# Side-chain choices in a minibinder against a HicB-like antitoxin

The target is the HicB-like antitoxin of toxin-antitoxin system domain-containing protein from Sutterella wadsworthensis.

Target sequence: MRYPVAVWEEDKGAFSASVPDLPGAITMGSSLKELESMVKEAAEGWMECVFDLKEVIPLPSTVEHHLADPFYADAFWMLIDLPRERFTTPTP

Starting minibinder: MRELFRRLSEINERYAREARESGDYVEAGRKFASALVELAEEYEEEFPEVVQYIDALIIMTRRAVRVGNKFVRQFLEDTPMMILTVRRRFMR

The two are predicted to dock like this:
């Protein structure tokens, strides 16, 4: 399931990221490639914790929806595929 | 590493409480970010992977401060989940 990720360019070569639908799933990376890996790990850890707390993992909203929030006004966007089904479906 | 996460949680709880009591989330967010800078500097050589998440938290807090009280409140309230997910990743 694909989630939008807000990305900001920081000091030269560094990037920060937030997953707006998963509040608190944040990270930094020294390249966009590292950032993608780090944000997936942060988001999956977030989903695991919410699942363990027996709470529902939010479904993704659109980039357009999040752009209405001034916090994201100057962000760049990417999409990441996250295994939400692992944390909502009973496992054997 | 336990001490790092204990201090991180303590800092978050302190400034989230101060913000709720004063109603001035922007000022509490500034203090939170400053305290996190000091914590990150203490641990940057020992636990650089955890400090990377603390740096992201500093940057996002400062963004929220620039936007306003509502966004800082939301961010301070979301930070316990970020801390929990990072702690579980590194201290399972």
């Amino acid at each position: 399931m694909r989630y939008p990720v807000a990305v900001w360019e920081e000091d030269k070569g560094a990037f920060s990221a937030s997953v707006p639908d998963l509040p608190g799933a944040i990270t930094m990376g020294s390249s966009l490639k590292e950032l993608e890996s780090m944000v997936k790990e942060a988001a999956e850890g977030w989903m695991e914790c919410v699942f363990d707390l027996k709470e529902v993992i939010p479904l993704p909203s659109t980039v357009e929806h999040h752009l209405a929030d001034p916090f994201y006004a100057d962000a760049f966007w990417m999409l990441i595929d996250l295994p939400r089904e692992r944390f909502t479906t009973p496992t054997p | 590493m336990r001490e790092l996460f204990r201090r991180l949680s303590e800092i978050n709880e302190r400034y989230a409480r101060e913000a709720r009591e004063s109603g001035d989330y922007v000022e509490a967010g500034r203090k939170f970010a400053s305290a996190l800078v000091e914590l990150a500097e203490e641990y940057e050589e020992e636990f650089p992977e955890v400090v990377q998440y603390i740096d992201a938290l500093i940057i996002m807090t400062r963004r929220a401060v620039r936007v306003g009280n509502k966004f800082v409140r939301q961010f301070l309230e979301d930070t316990p989940m970020m801390i929990l997910t990072v702690r579980r990743r590194f201290m399972r």

All structures here are computer models, and every effect on binding is predicted from them rather than measured.

## Step 1: R88K

The substitution R88K, in binder helix 4, is predicted to be neutral. Arginine packs against target C49 and forms salt bridges with target E48 and D52. Lysine keeps the C49 and D52 interactions, which suggests that the bridge to E48 is dispensable. The baseline, meaning the best design so far, remains the starting sequence.

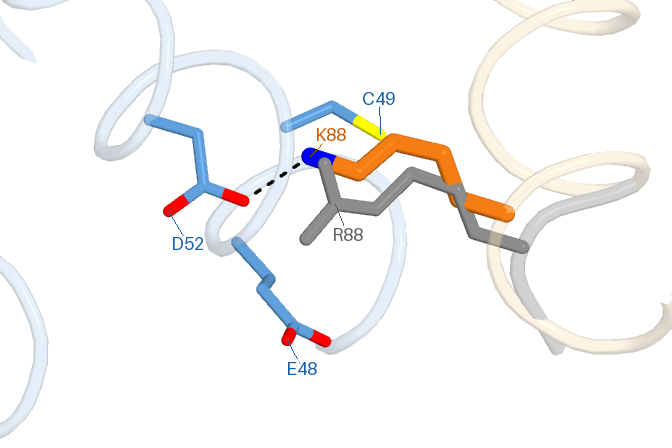
R88K is shown with the old side chain in gray, the new one in orange, and target E48, C49 and D52 in blue. The close-ups each come from a single predicted structure, whose polar contacts are dashed; a bond that most other predictions lack is treated as absent in the text.

## Step 2: D55L and R63I

Together, D55L and R63I in helix 3 score far below the baseline. Binder D55 only grazes target M28, but R63 lies against target W8 and F71, pairs with E10 and hydrogen-bonds to S16. The variant cannot be placed reliably on the target. Isoleucine's lack of polar groups is a plausible cause, although the two substitutions are not separated.

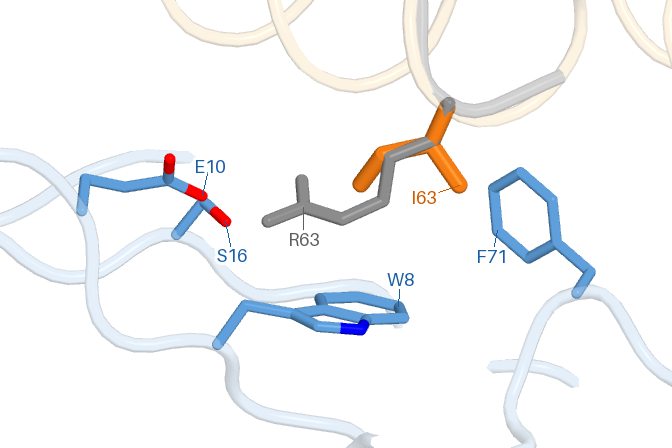
R63I is overlaid on the baseline pose beside target W8, E10, S16 and F71.

## Step 3: R63K

With R63K, predicted affinity is essentially unchanged, and the baseline keeps arginine. Lysine gives up the hydrogen bond to target S16 but preserves the packing on W8 and F71 and the salt bridge to E10. A long side chain with a positive tip appears to matter more than that hydrogen bond.

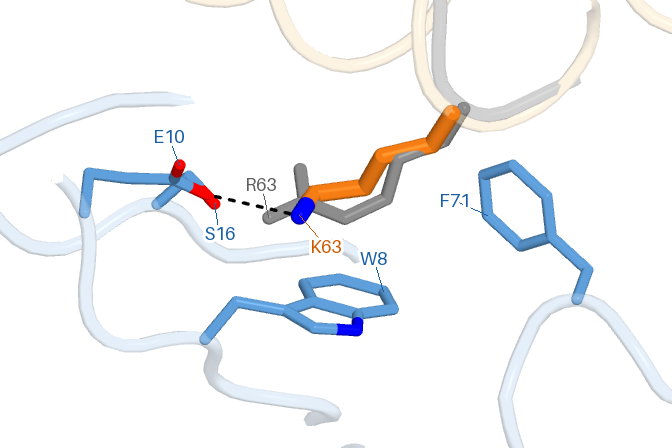
R63K is shown among target W8, E10, S16 and F71.

## Step 4: V67E

V67E, in helix 3, ranks worse and is set aside. Valine rests against P70 and F71 in a target loop, whereas glutamate makes only glancing contact with them. A charged carboxylate is probably a poor partner for these nonpolar rings.

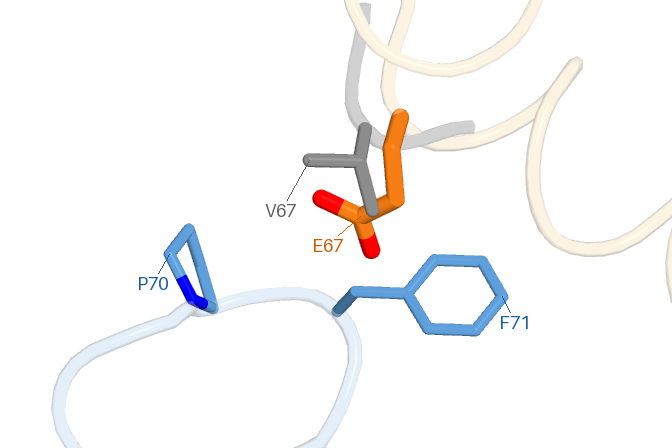
V67E is shown next to target P70 and F71.

## Step 5: F71H

The substitution F71H, in binder helix 4, is predicted to be beneficial and enters the baseline. The binder's phenylalanine packs against target D69, P70 and the target's own F71. Histidine maintains the packing on P70 and F71 while forming a hydrogen bond to D69. A ring with polar nitrogens seems to suit a site where an acid adjoins nonpolar residues.

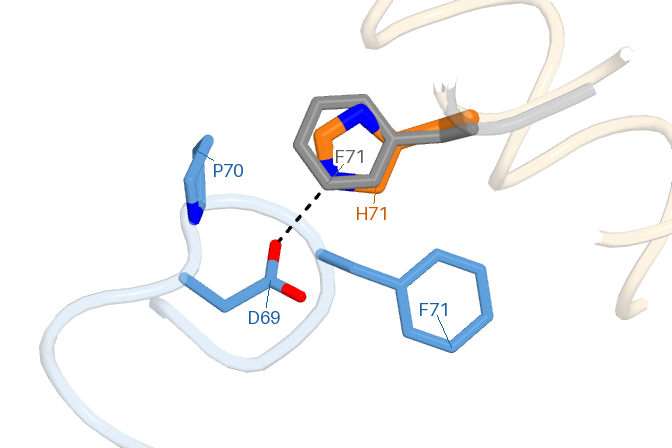
Binder F71H is shown with target D69, P70 and F71.

## Step 6: R63Y

Predicted affinity falls steeply with R63Y. In the current baseline, arginine packs on target W8 and F71 and bridges to both E10 and D74. The tyrosine variant yields no dependable pose, so its contacts are unknown. Since lysine is tolerated here, the likely problem is the loss of a flexible, positively charged side chain near these acids. R63 stays.

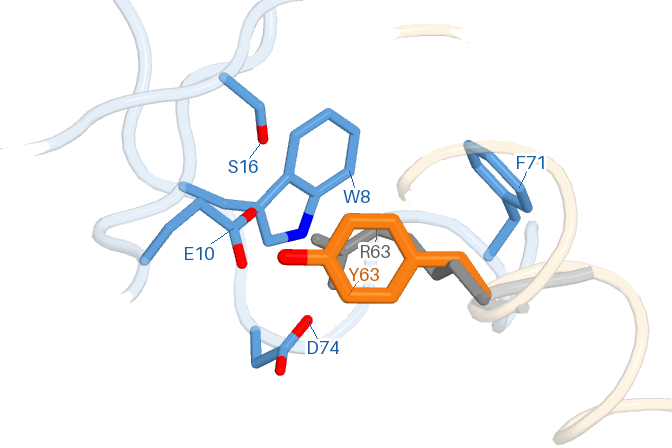
R63Y is superimposed on the baseline pose with target W8, E10, S16, F71 and D74.

## Step 7: T85K

T85K, in helix 4, is predicted to be deleterious and is not kept. Threonine sits against G45, W46 and C49 on a target helix, and lysine retains only W46 and C49. Elsewhere, binder Y53 shifts from target M38 to I26, while binder M81 and R89 lose their packing on target W46 and E41, respectively. Glycine lets a neighboring helix approach closely, so a long side chain opposite it may disturb the wider fit.

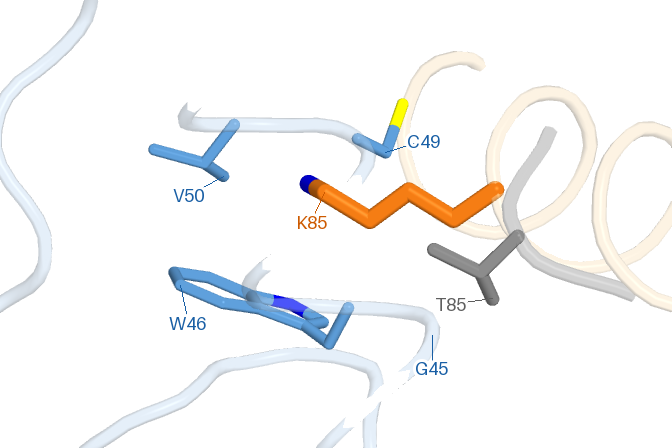
T85K is shown against target G45, W46, C49 and V50.

## Step 8: Q52T and R63Y

The helix 3 pair Q52T and R63Y ranks far worse than the baseline. Glutamine hydrogen-bonds to target E34 and the backbone of M28, whereas the shorter threonine merely brushes T27 and M28. Tyrosine packs on target W8 and F71, but offers a hydrogen bond to E10 in place of the salt bridges to E10 and D74. Because R63Y alone is already strongly unfavorable, the cost of Q52T is unclear.

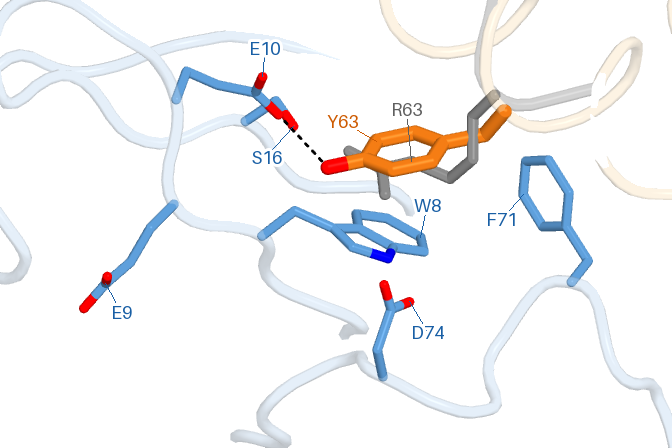
R63Y is shown near target W8, E10, S16, F71 and D74.

## Step 9: D55R

D55R scores about level with the baseline and is not adopted. Both aspartate and arginine only skim target M28. Tolerance of a charge reversal suggests that this helix 3 position contributes little to the interface.

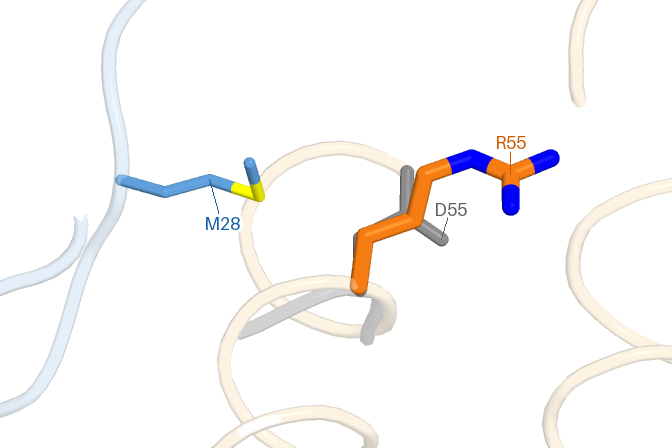
D55R is shown beside target M28.

## Step 10: I59E and R63E

Combining I59E and R63E in helix 3 is predicted to be strongly deleterious. In the baseline, binder I59 packs against target E10 and M28, and R63 pairs with target E10 and D74. No trustworthy arrangement emerges for the variant. Repulsion between the new glutamates and the target's acids is a reasonable explanation, though neither substitution is tested alone.

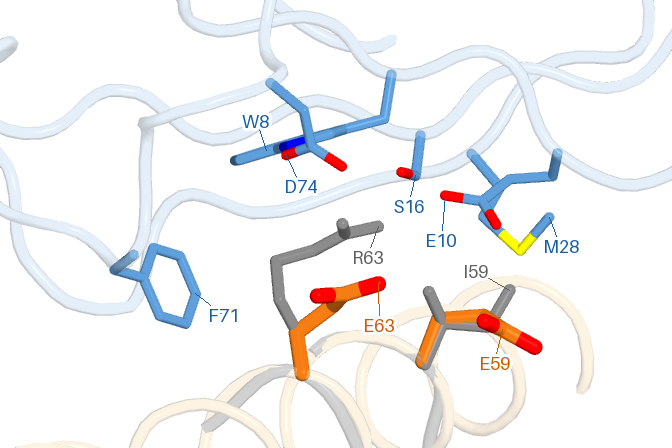
I59E and R63E are laid onto the baseline pose near target W8, E10, M28, F71 and D74.

## Step 11: D78A

Predicted affinity rises with D78A, in helix 4, and the variant becomes the baseline. Both side chains contact target P23, so the visible changes lie elsewhere. Binder M60, V67 and F75 gain packing on target S18, F71 and I26, respectively, while binder H71 loses its contact with target P70. A small, uncharged residue beside the proline may let the surrounding surfaces settle together.

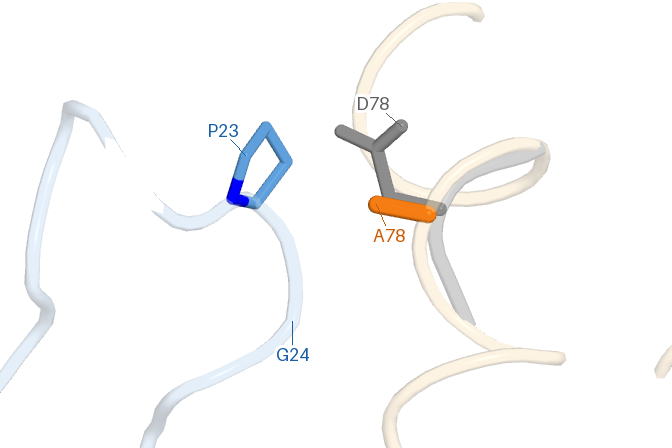
D78A is shown next to target P23 and G24.

## Step 12: M60V and V67W

The variant carrying M60V and V67W in helix 3 scores below the baseline. Methionine reaches across target W8, S16, A17, S18 and I26, while valine scarcely reaches I26. Tryptophan at position 67 keeps the contacts with target P70 and F71. Binder F75 moves from target I26 to F71, and binder A64 loses contact with that same F71. Leaving methionine's site underfilled probably contributes, but the bulky tryptophan cannot be excluded.

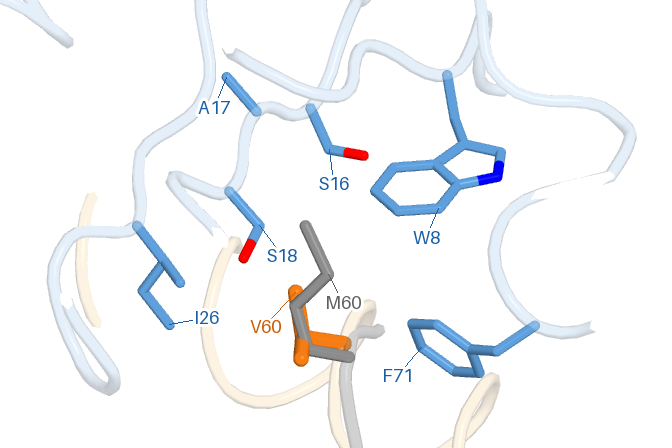
M60V is shown over target W8, S16, A17, S18 and I26.

## Step 13: Q52R and M60W

With Q52R and M60W, predicted affinity falls sharply. Arginine forms a salt bridge to target E34 and still packs on M28, but lacks glutamine's hydrogen bond to the M28 backbone. Tryptophan keeps target W8, S18 and I26 while trading S16 and A17 for F71. Binder Y53, A64 and V67 each lose some packing. The larger residues may unseat helix 3, although their separate effects are unknown.

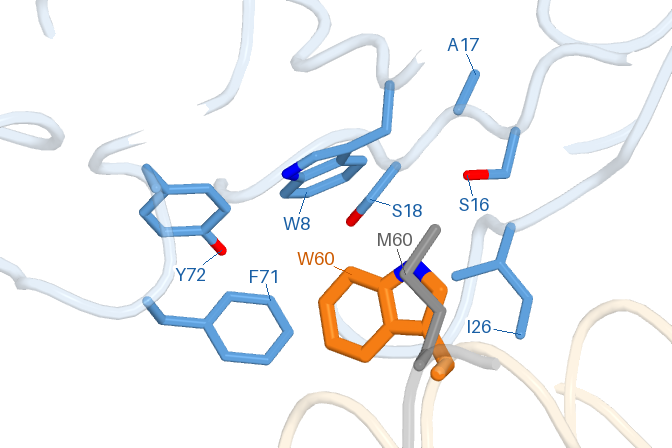
M60W is shown with target W8, S16, A17, S18, I26 and F71.

## Step 14: A78R and T85L

A78R and T85L, both in helix 4, together rank far worse. Arginine still touches target P23, and leucine contacts target W46 and C49 where the baseline threonine meets G45 and W46. Binder M60 gains target F71, but binder A64 loses it, and binder Y53 leaves target T27 and M38. As with T85K, the G45 contact disappears, though added bulk at either position could be responsible.

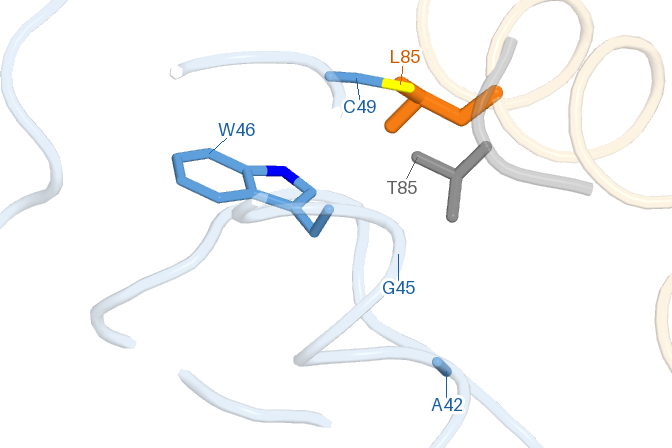
T85L is shown facing target A42, G45, W46 and C49.

## Step 15: A78L

A78L is predicted to be deleterious, so alanine stays. Leucine also packs against target P23, while target F71 gains contact with binder M60 and loses it with binder V67. Alanine now outranks both aspartate and leucine, which suggests that small size matters here more than hydrophobicity.

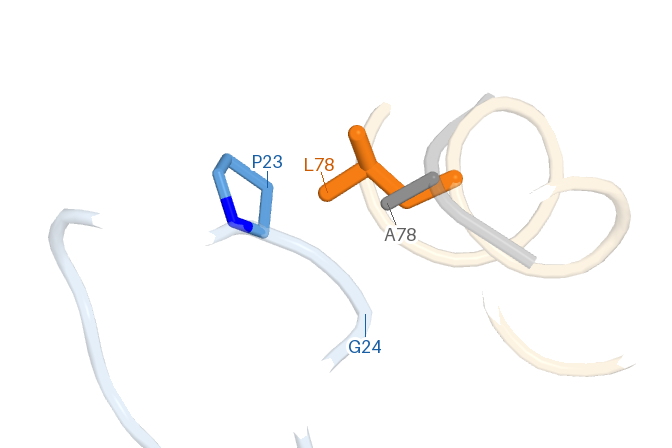
A78L is shown beside target P23 and G24.

## Step 16: A56M and T85P

Pairing A56M in helix 3 with T85P in helix 4 gives a design that scores far below the baseline. Methionine adds target S16 to alanine's contacts with I26, T27 and M28, and proline adds target C49 to G45 and W46. However, binder Q52 loses its hydrogen bond to the target M28 backbone, and binder Y53 parts from target T27 and M38. Methionine may crowd the target strand, and proline, which lacks a backbone NH, may distort its own helix.

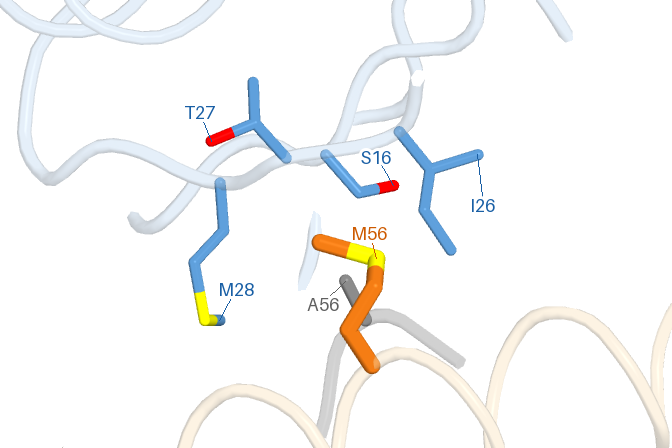
A56M is shown against target S16, I26, T27 and M28.

## Step 17: Y53R and F75I

Y53R in helix 3 and F75I in helix 4 together rank better, and both are kept. Tyrosine packs on target T27 and M38. Arginine retains T27, exchanges M38 for A42 and forms a salt bridge to target E41. At position 75, phenylalanine touches target I26, whereas isoleucine has no consistent partner on the target. The new charge pair is an appealing explanation, but neither substitution can be credited on its own.

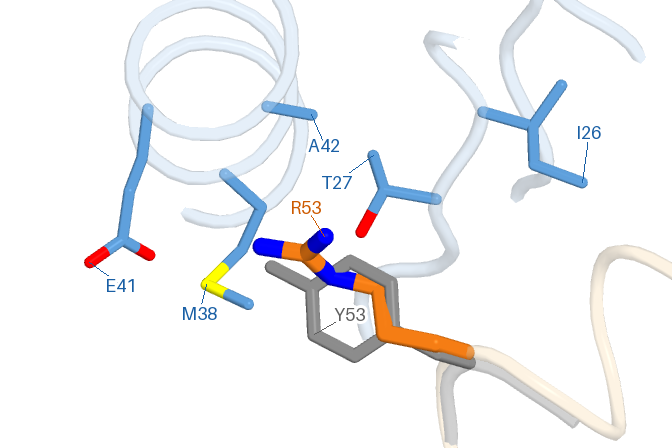
Y53R is shown among target I26, T27, M38, E41 and A42.

## The resulting design

The best design carries Y53R, F71H, F75I and D78A. It ranks far better than the starting sequence, and its interface is predicted with confidence.

Final sequence: MRELFRRLSEINERYAREARESGDYVEAGRKFASALVELAEEYEEEFPEVVQRIDALIIMTRRAVRVGNKHVRQILEATPMMILTVRRRFMR

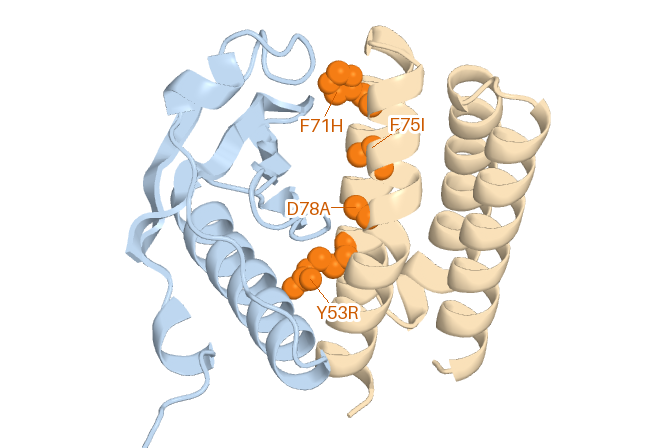
The final complex is shown with the target in pale blue, the binder in pale orange, and side chains that differ from the start as orange spheres.

## What this target wants from a binder

The predictions favor a closely packed, mostly nonpolar face on binder helices 3 and 4, bordered by positive charges. Position 63 gives the clearest evidence: arginine or lysine can lie along target W8 and F71 while pairing with E10. Binder R53 and R89 meet target E41, and either arginine or lysine at position 88 reaches target D52.

In the center, binder A56, L57, I59, M60 and M82 cover the target's strands. Flexible methionine appears well suited to position 60, although its alternatives are tested only in pairs. The models also prefer alanine at 78, compact threonine at 85 opposite target G45, and valine over glutamate at 67. Binder H71 and Q52 supply hydrogen bonds to target D69 and the M28 backbone, respectively.

The predictions argue against removing the positive charge at 63, placing acids near target E10, or lengthening the side chains at 78 and 85. Paired substitutions also suggest caution with bulk at 56 and proline within helix 4.